# Designing a minibinder against the Gmad2 immunoglobulin-like domain-containing protein of *Profundicola chukchiensis*

The target is a Gmad2 immunoglobulin-like domain-containing protein, and the sequence used here may be only one domain of it. The binder is a 78-residue minibinder with three helices.

Target sequence: MKNFIIALTLMFMACGTPPKDTKLKNVSDFIVVHTPQPFEKVTGTIVIKGEARGNYFFEADFPVEVVLENGEVINHYAMADDEWMTEEFVPFTSTIDISGLEPQDVIIKLHRNNPSDNRENDMVMELPVTID

Starting binder sequence: MSKTEFLKKLFKYIEEVGVEAYEEIKKEDPDYTVSDAAELVFEVFLEENGLEVDKNAYENALAYALMILRYLVEAKNQ

Backbone model:
């Protein structure tokens, strides 16, 4: 492992500067999820807590989807916990009842609330969790 | 490979190599960012697994990778 990382590092430095964040405008600059962690085991209820920039919300919320293994999608929302009309990060919470679901891995999709038809403004953070 | 399996393998890969890759490169390039490292590690992950992803899948998985790596770097610094 260490030798592989060292070899990878040397290869990129020998070919020039390693790639920098020139593609930016990445959704990870707009939303941070504090809990749950990827593949965390959850039962009964998923409580999602994090922070998102004010423009991730529209009318103080943004859509949350839970994508099941069978392709079924459960629709929910995350709510801003503070004033959302700001460029700064705003704490949010989403609480999702999963007590009726079979044990499985699911993908939580936290969508930027984009009321326009302009799909260039779409963003999604994907967060897998394990329903136990 | 399912999307869940993809995300799980990528998560484990970033846990194993992500922080060290960032720290080793930053020793030689002080301007190197966590975002740079996430992109590098993700590109290597794709190559090592023989995976190709379309533009949307790439951007979503990179966002996921960066979120994980930022968390791990912050946790180590605490």
């Amino acid at each position: 492992m260490k030798n592989f990382i060292i070899a990878l590092t040397l290869m990129f430095m020998a070919c020039g500067t390693p790639p920098k964040d020139t593609k930016l405008k990445n959704v990870s600059d707009f939303i941070v999820v504090h809990t749950p962690q990827p593949f965390e085991k959850v039962t009964g209820t998923i409580v999602i807590k994090g922070e998102a920039r004010g423009n991730y919300f529209f009318e103080a919320d943004f859509p949350v989807e839970v994508v099941l293994e069978n392709g079924e999608v459960i629709n929910h929302y995350a709510m801003a916990d503070d004033e959302w009309m700001t460029e700064e990060f705003v704490p949010f919470t989403s609480t999702i009842d999963i007590s009726g679901l079979e044990p499985q891995d699911v993908i939580i999709k936290l969508h930027r609330n984009n009321p326009s038809d302009n799909r260039e403004n779409d963003m999604v953070m994907e967060l897998p969790v394990t329903i136990d | 490979m399912s999307k869940t399996e993809f995300l799980k393998k990528l998560f484990k890969y970033i846990e194993e190599v992500g922080v060290e890759a960032y720290e080793e490169i930053k020793k030689e390039d002080p301007d190197y960012t966590v975002s740079d490292a996430a992109e590098l590690v993700f590109e290597v992950f794709l190559e090592e697994n023989g995976l190709e992803v379309d533009k949307n899948a790439y951007e979503n998985a990179l966002a996921y990778a960066l979120m994980i790596l930022r968390y791990l770097v912050e946790a180590k610094n605490q």

## The site and the starting interface

Nothing here was measured at the bench: the structures are modelled, and each outcome reflects how a structure prediction model judged the interface, not an assay. The baseline is the best design so far, and every step was compared with it.

In the starting model, two binder helices did most of the work. On helix 1, K3, T4, L7, K8 and F11 faced a target patch that mixes greasy residues (F39, I107, P128) with acidic ones (D105, E126). On helix 3, A63, Y64, L66, M67, I68, R70 and Y71 lay along target residues 27 to 38, with M125 and P128 close by. Several other binder residues, among them Y13, L40 and V44, touched the target's N-terminal segment.

## Step 1: F11K/D29E

F11, on helix 1, rested against the target's P38 and F39. The binder's D29, in a loop, only grazed T17 and K20. The mutations swapped an aromatic ring for a charged chain and lengthened an acid by one carbon.

The pair is predicted to bind better, and it became the baseline. K11 kept P38 but let go of F39, while E29 had no lasting contact. Elsewhere, M67 gained L127, L7 lost I107, and R70 lost its salt bridge to the target's own D29. On balance these contacts do not explain the gain, and the two mutations cannot be separated.

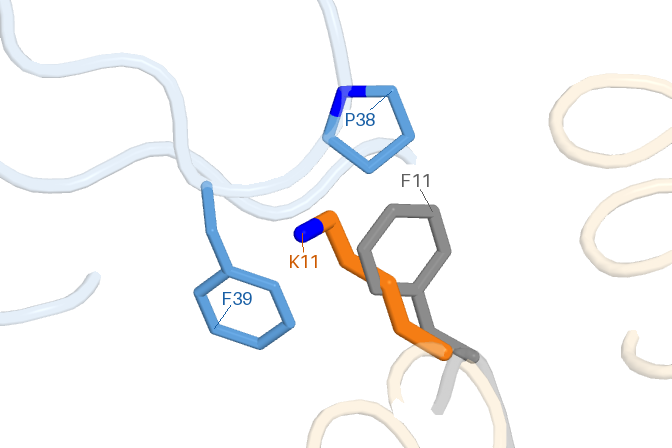
F11K beside target residues P38 and F39, with the old side chain in gray, the new one in orange and the target's residues in blue. These views use one predicted model apiece and draw its polar contacts as dashes; the text follows the consensus of the predictions, so the two can differ.

## Step 2: L7R

L7 sat in the middle of the helix 1 contact, against the target's F39 and P128. The mutation put a long, positively charged side chain there.

Predicted affinity decreased sharply, and the baseline stayed as it was. The model no longer settled on a reliable placement for the binder, so there are no new contacts to read. The likely reason is that a charge is poorly suited to a spot lined by nonpolar residues.

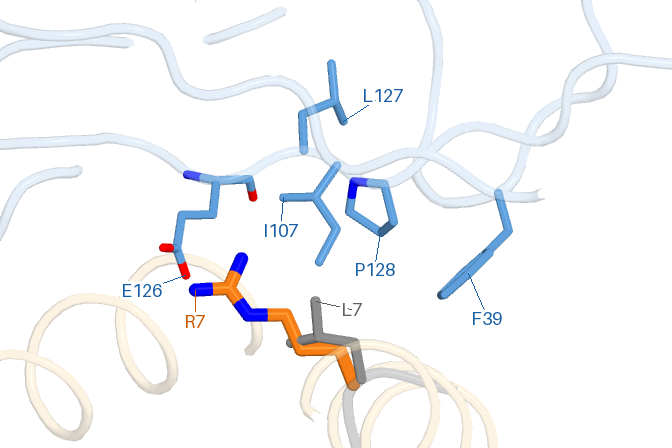
L7R laid onto the earlier design's pose, near target residues F39, I107, E126, L127 and P128.

## Step 3: K8E/V17A

K8 lay against F39 and formed a salt bridge with the target's D105. V17, further along helix 1, had no lasting contact. One mutation reversed a charge, and the other trimmed a small greasy side chain.

This was a far poorer predicted binder, with no dependable pose, and the baseline was kept. Glutamate at position 8 would probably repel D105 where lysine had attracted it, although V17A may have contributed.

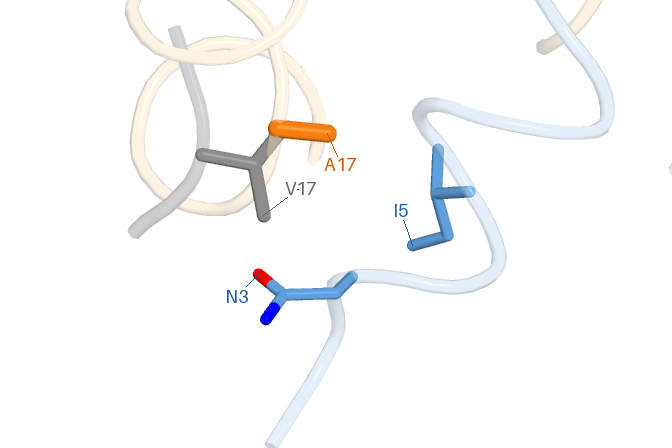
V17A near target residues N3 and I5.

## Step 4: K26R/N60Q

K26, near the end of helix 1, made no steady contact. N60, on helix 3, touched the target's E126. Both mutations were conservative: one kept the positive charge, and the other lengthened an amide side chain by one carbon.

Even so, the predicted effect was strongly negative. The binding pose was lost and the baseline did not change. The earlier contacts give no clear reason for so large a drop, nor do they show which mutation mattered more.

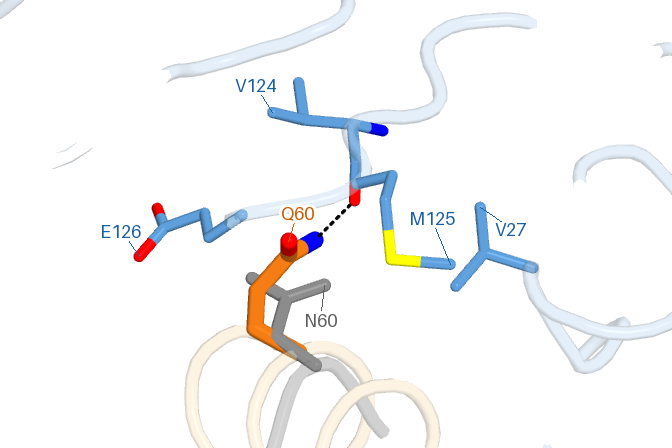
N60Q near target residues V27, V124, M125 and E126.

## Step 5: E20I/A63W

E20 had no lasting contact with the target. A63, on helix 3, fitted against V27 and M125. Here the smallest side chain in the helix 3 contact became the largest available.

The double mutant is predicted to bind much worse, again without a trustworthy pose, so the baseline stood. Tryptophan may simply be too bulky for the space alanine occupied, though E20I was changed at the same time.

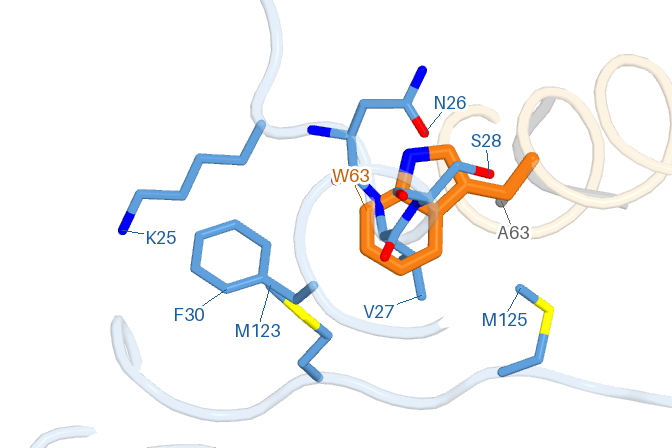
A63W laid onto the earlier design's pose, near target residues K25, N26, V27, S28, F30, M123 and M125.

## Step 6: K3Y/K11F

K3 touched I107 and paired with the target's E126 in a salt bridge, despite the like charge of K109 nearby. K11 rested on P38. The second mutation restored the starting residue at position 11.

Together they are predicted to be highly deleterious, and the baseline remained in place. The model could not place the binder with confidence. Tyrosine carries no charge to pair with E126, which may be part of the cause. The starting design had tolerated F11, but in a different background, so K3Y cannot be blamed outright.

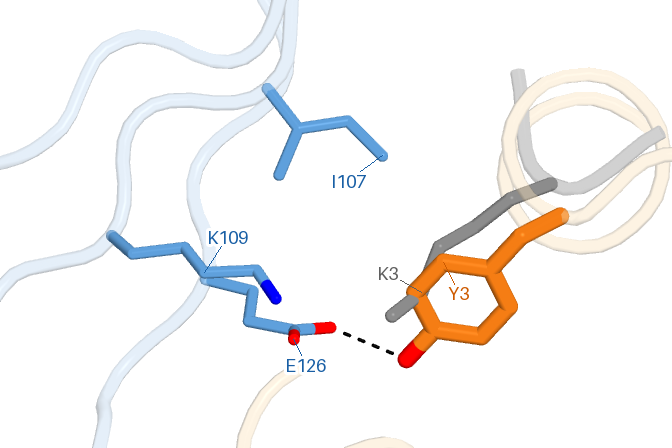
K3Y near target residues I107, K109 and E126.

## Step 7: E39F/L40A/E47K/A63V

Three of these positions are on helix 2. E39 merely brushed P18, while L40 and E47 had no steady contact. The fourth, A63 on helix 3, touched V27 and M125, and valine is only modestly larger than alanine.

Predicted affinity fell steeply, the pose became unreliable, and the baseline carried over. With four mutations made at once, no single one can be held responsible. Extra bulk at position 63 is one candidate.

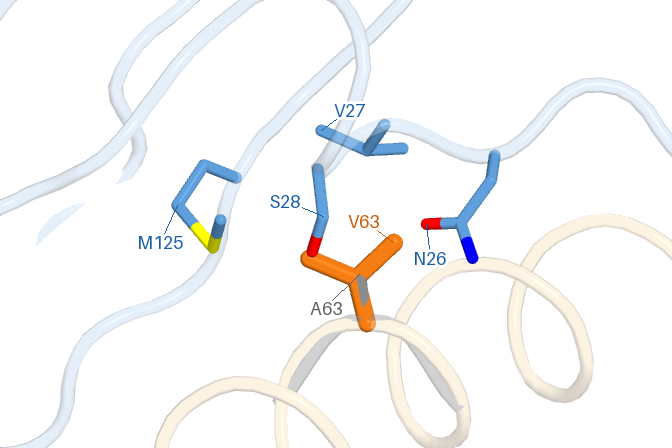
A63V laid onto the earlier design's pose, near target residues N26, V27, S28 and M125.

## Step 8: V44F/Y64S

V44, on helix 2, had no lasting contact in the baseline. Y64, on helix 3, lay against the target's P38 and P128. Serine there removes the whole aromatic ring.

The result was a far poorer predicted binder with no settled pose, and the baseline was retained. Losing a broad aromatic surface beside two prolines is a plausible reason, but V44F was not tested alone.

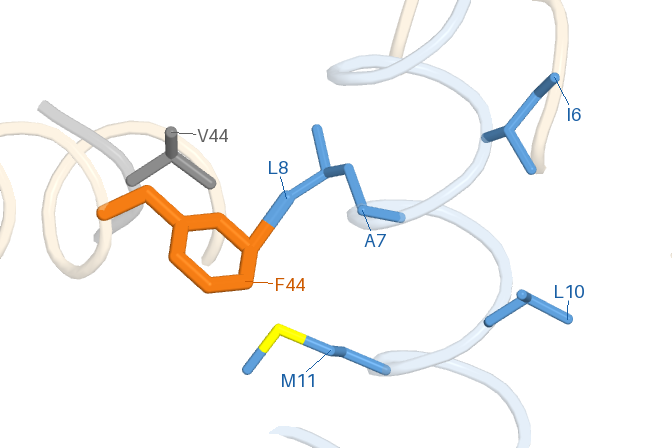
V44F near target residues I6, A7, L8, L10 and M11.

## Step 9: K8R

K8 still held F39 and its salt bridge with D105. This mutation kept the positive charge and changed the group that carries it.

K8R is predicted to be beneficial, and it joined the baseline. R8 made the same contacts as K8, so the contacts alone do not show where the improvement came from. Arginine's flat, charged end may suit a site that offers both an aromatic ring and an acid.

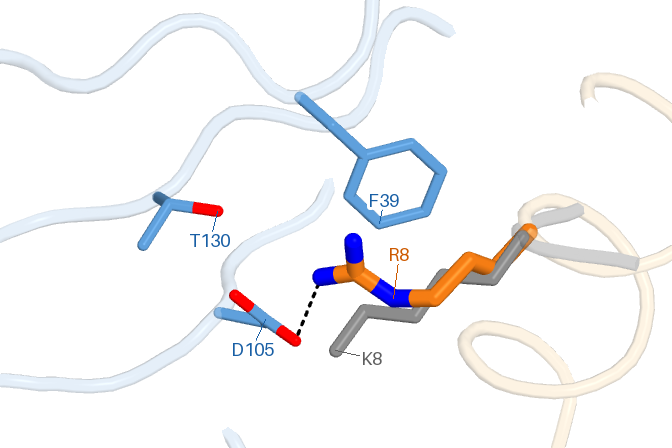
K8R near target residues F39, D105 and T130.

## Step 10: Y71F

Y71, on helix 3, touched the target's Q37. The mutation removed only the hydroxyl group.

It is predicted to be neutral, and the baseline was left alone. F71 kept the contact with Q37, which suggests that the hydroxyl had contributed little.

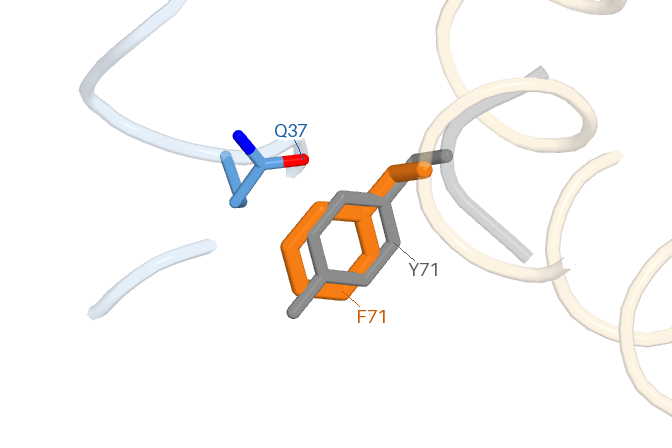
Y71F near target residue Q37.

## Step 11: Y13F/I25T/E28K/L40P

None of these four residues held a steady contact with the target. Three are on helix 1, and L40 is on helix 2.

The combination is predicted to bind far worse, so the baseline was unchanged. This happened even though new contacts appeared: T25 with M13, P40 with F12, and a light touch of K28 on L10. T4 also exchanged F39 for I107. Proline tends to disrupt helices, so L40P may have harmed the binder's own fold, but the four mutations were never separated.

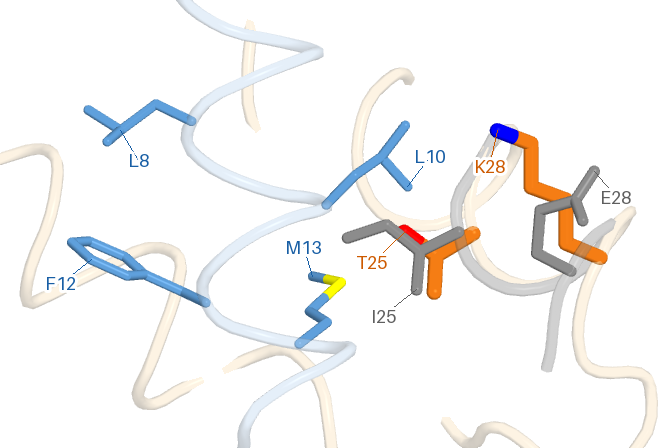
I25T and E28K near target residues L8, L10, F12 and M13.

## Step 12: T4L/E29D/L66M/Y71F

T4 touched F39 and D105, L66 touched S28, and Y71 touched Q37. E29 had no steady contact, and its mutation restored the starting residue.

The predicted effect was positive, and all four mutations entered the baseline. L4 kept its two contacts and added I107. F71 now reached H34 and P38 as well as Q37, while M66 stayed on S28 and D29 touched nothing lastingly. E59 gained two hydrogen bonds to N26, one of them from its backbone. A63 lost V27 and a backbone hydrogen bond to S28. The larger nonpolar side chain at position 4 fits its greasy surroundings and may have helped. Y71F had been neutral alone, so the gain probably needed at least one of its partners.

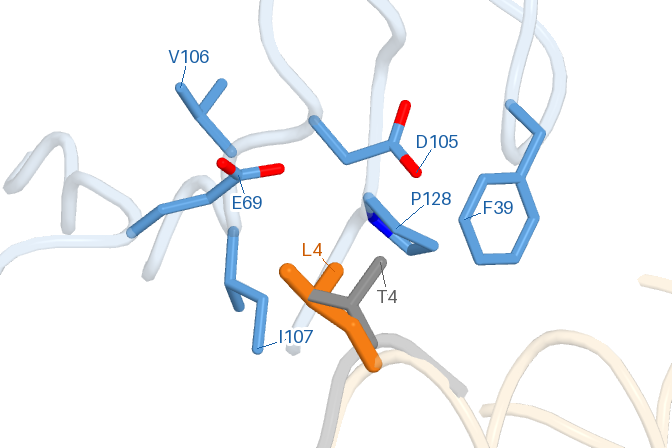
T4L near target residues F39, E69, D105, V106, I107 and P128.

## Step 13: A63L

A63 now touched only M125. Leucine was tested here with no other mutation.

Predicted affinity decreased greatly, and the baseline held. L63 touched more of the target than alanine had (V27, I31, M123 and M125), but the whole binder shifted. E59 lost both hydrogen bonds to N26, and M67 lost L127. The added bulk probably pushed the helix out of its preferred position, and the new contacts did not compensate.

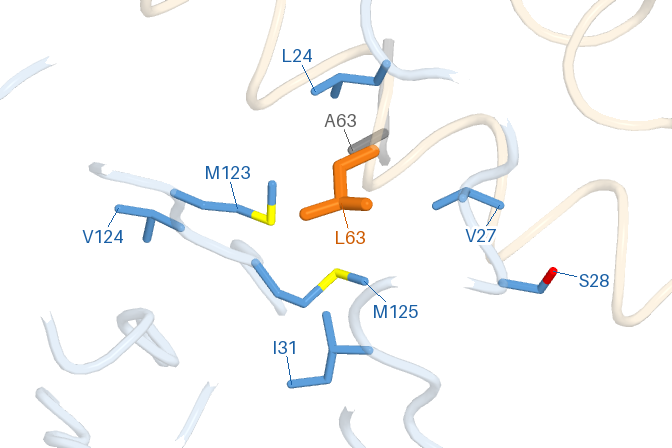
A63L near target residues L24, V27, S28, I31, M123, V124 and M125.

## Step 14: Y32F/E59Q

Y32, in a loop, had no lasting contact. E59 made its two hydrogen bonds to N26. Glutamine keeps the size of glutamate but drops the charge.

The pair scarcely altered predicted affinity, and the baseline stayed. F32 picked up F12, and Q59 kept one hydrogen bond to N26 but lost the backbone one. Neither change seemed to matter much.

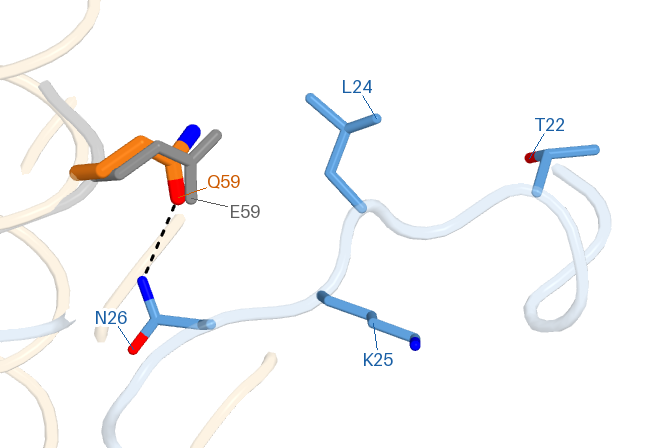
E59Q near target residues T22, L24, K25 and N26.

## Step 15: K11R/E24G/Y32F/E43K

Of these four residues, only K11 had a steady contact, with P38. E24 is on helix 1, Y32 in the loop and E43 on helix 2.

This version was a poorer predicted binder, and the baseline was not replaced. R11 moved from P38 to F39, G24 only skimmed T9, and the other two touched nothing lastingly. Glycine is flexible and may have loosened helix 1, but the contacts do not settle the cause.

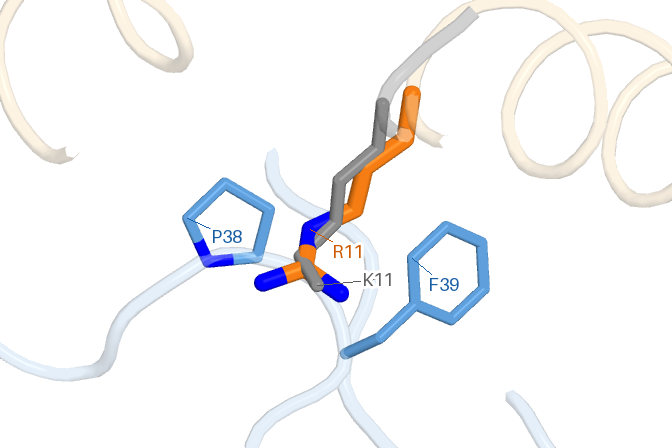
K11R near target residues P38 and F39.

## Step 16: E59Q

E59 again began with its two hydrogen bonds to N26, and this time it was mutated alone.

The predicted effect was neutral, and the baseline stood. Q59 merely skirted N26, so both hydrogen bonds disappeared at no clear predicted cost. They were probably not essential.

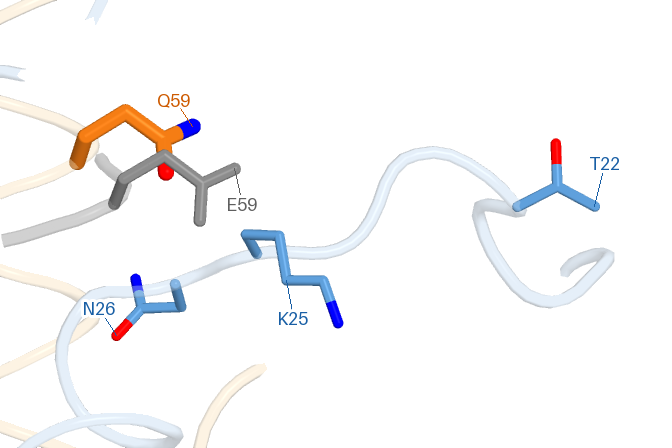
E59Q near target residues T22, K25 and N26.

## The final design

The best design was the baseline set at step 12. It differs from the start by T4L, K8R, F11K, L66M and Y71F, and it is predicted to bind far better.

Final binder sequence: MSKLEFLRKLKKYIEEVGVEAYEEIKKEDPDYTVSDAAELVFEVFLEENGLEVDKNAYENALAYAMMILRFLVEAKNQ

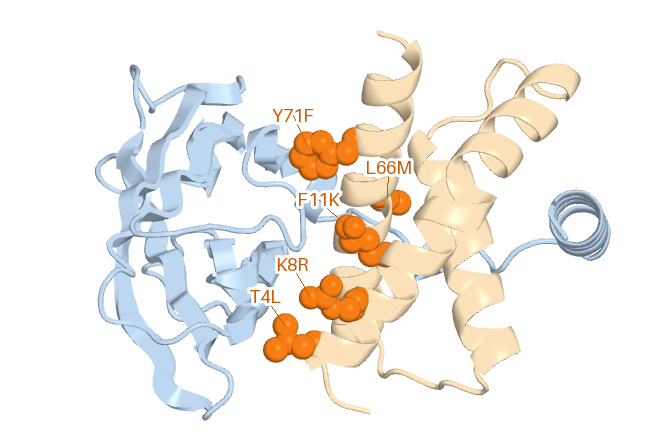
The whole final complex, with the target in pale blue, the binder in pale orange and the side chains that differ from the start as orange spheres.

## What this target wants from a binder

The predictions favor a helix 1 that matches the target's mixture of greasy and acidic residues. Positions 4 and 7 face F39 and I107 and call for nonpolar side chains. Leucine served at both, and arginine at 7 was strongly disfavored. Position 8 needs a positive charge near D105, with arginine preferred over lysine. Lysine at position 3 is worth keeping for its salt bridge with E126, though its replacement was tested only alongside another mutation. Lysine at 11 is a reasonable choice, but no trial isolated it.

On helix 3, position 63 should stay small: leucine alone was very costly, and valine and tryptophan appeared only in combinations that failed in prediction. An aromatic residue at 64 suits P38 and P128, although its loss was never tested alone. Position 71 accepts either tyrosine or phenylalanine, and 59 tolerates glutamate or glutamine. M67 spans V33, P38, M125 and L127 in the final model, but it was never varied.

The things to avoid are charge in the greasy center, a negative charge facing D105, and bulk at position 63. Proline within helix 2 is also a risk, though an unproven one. Contact counting is a poor guide by itself: A63L gained neighbors and was still predicted to bind far worse.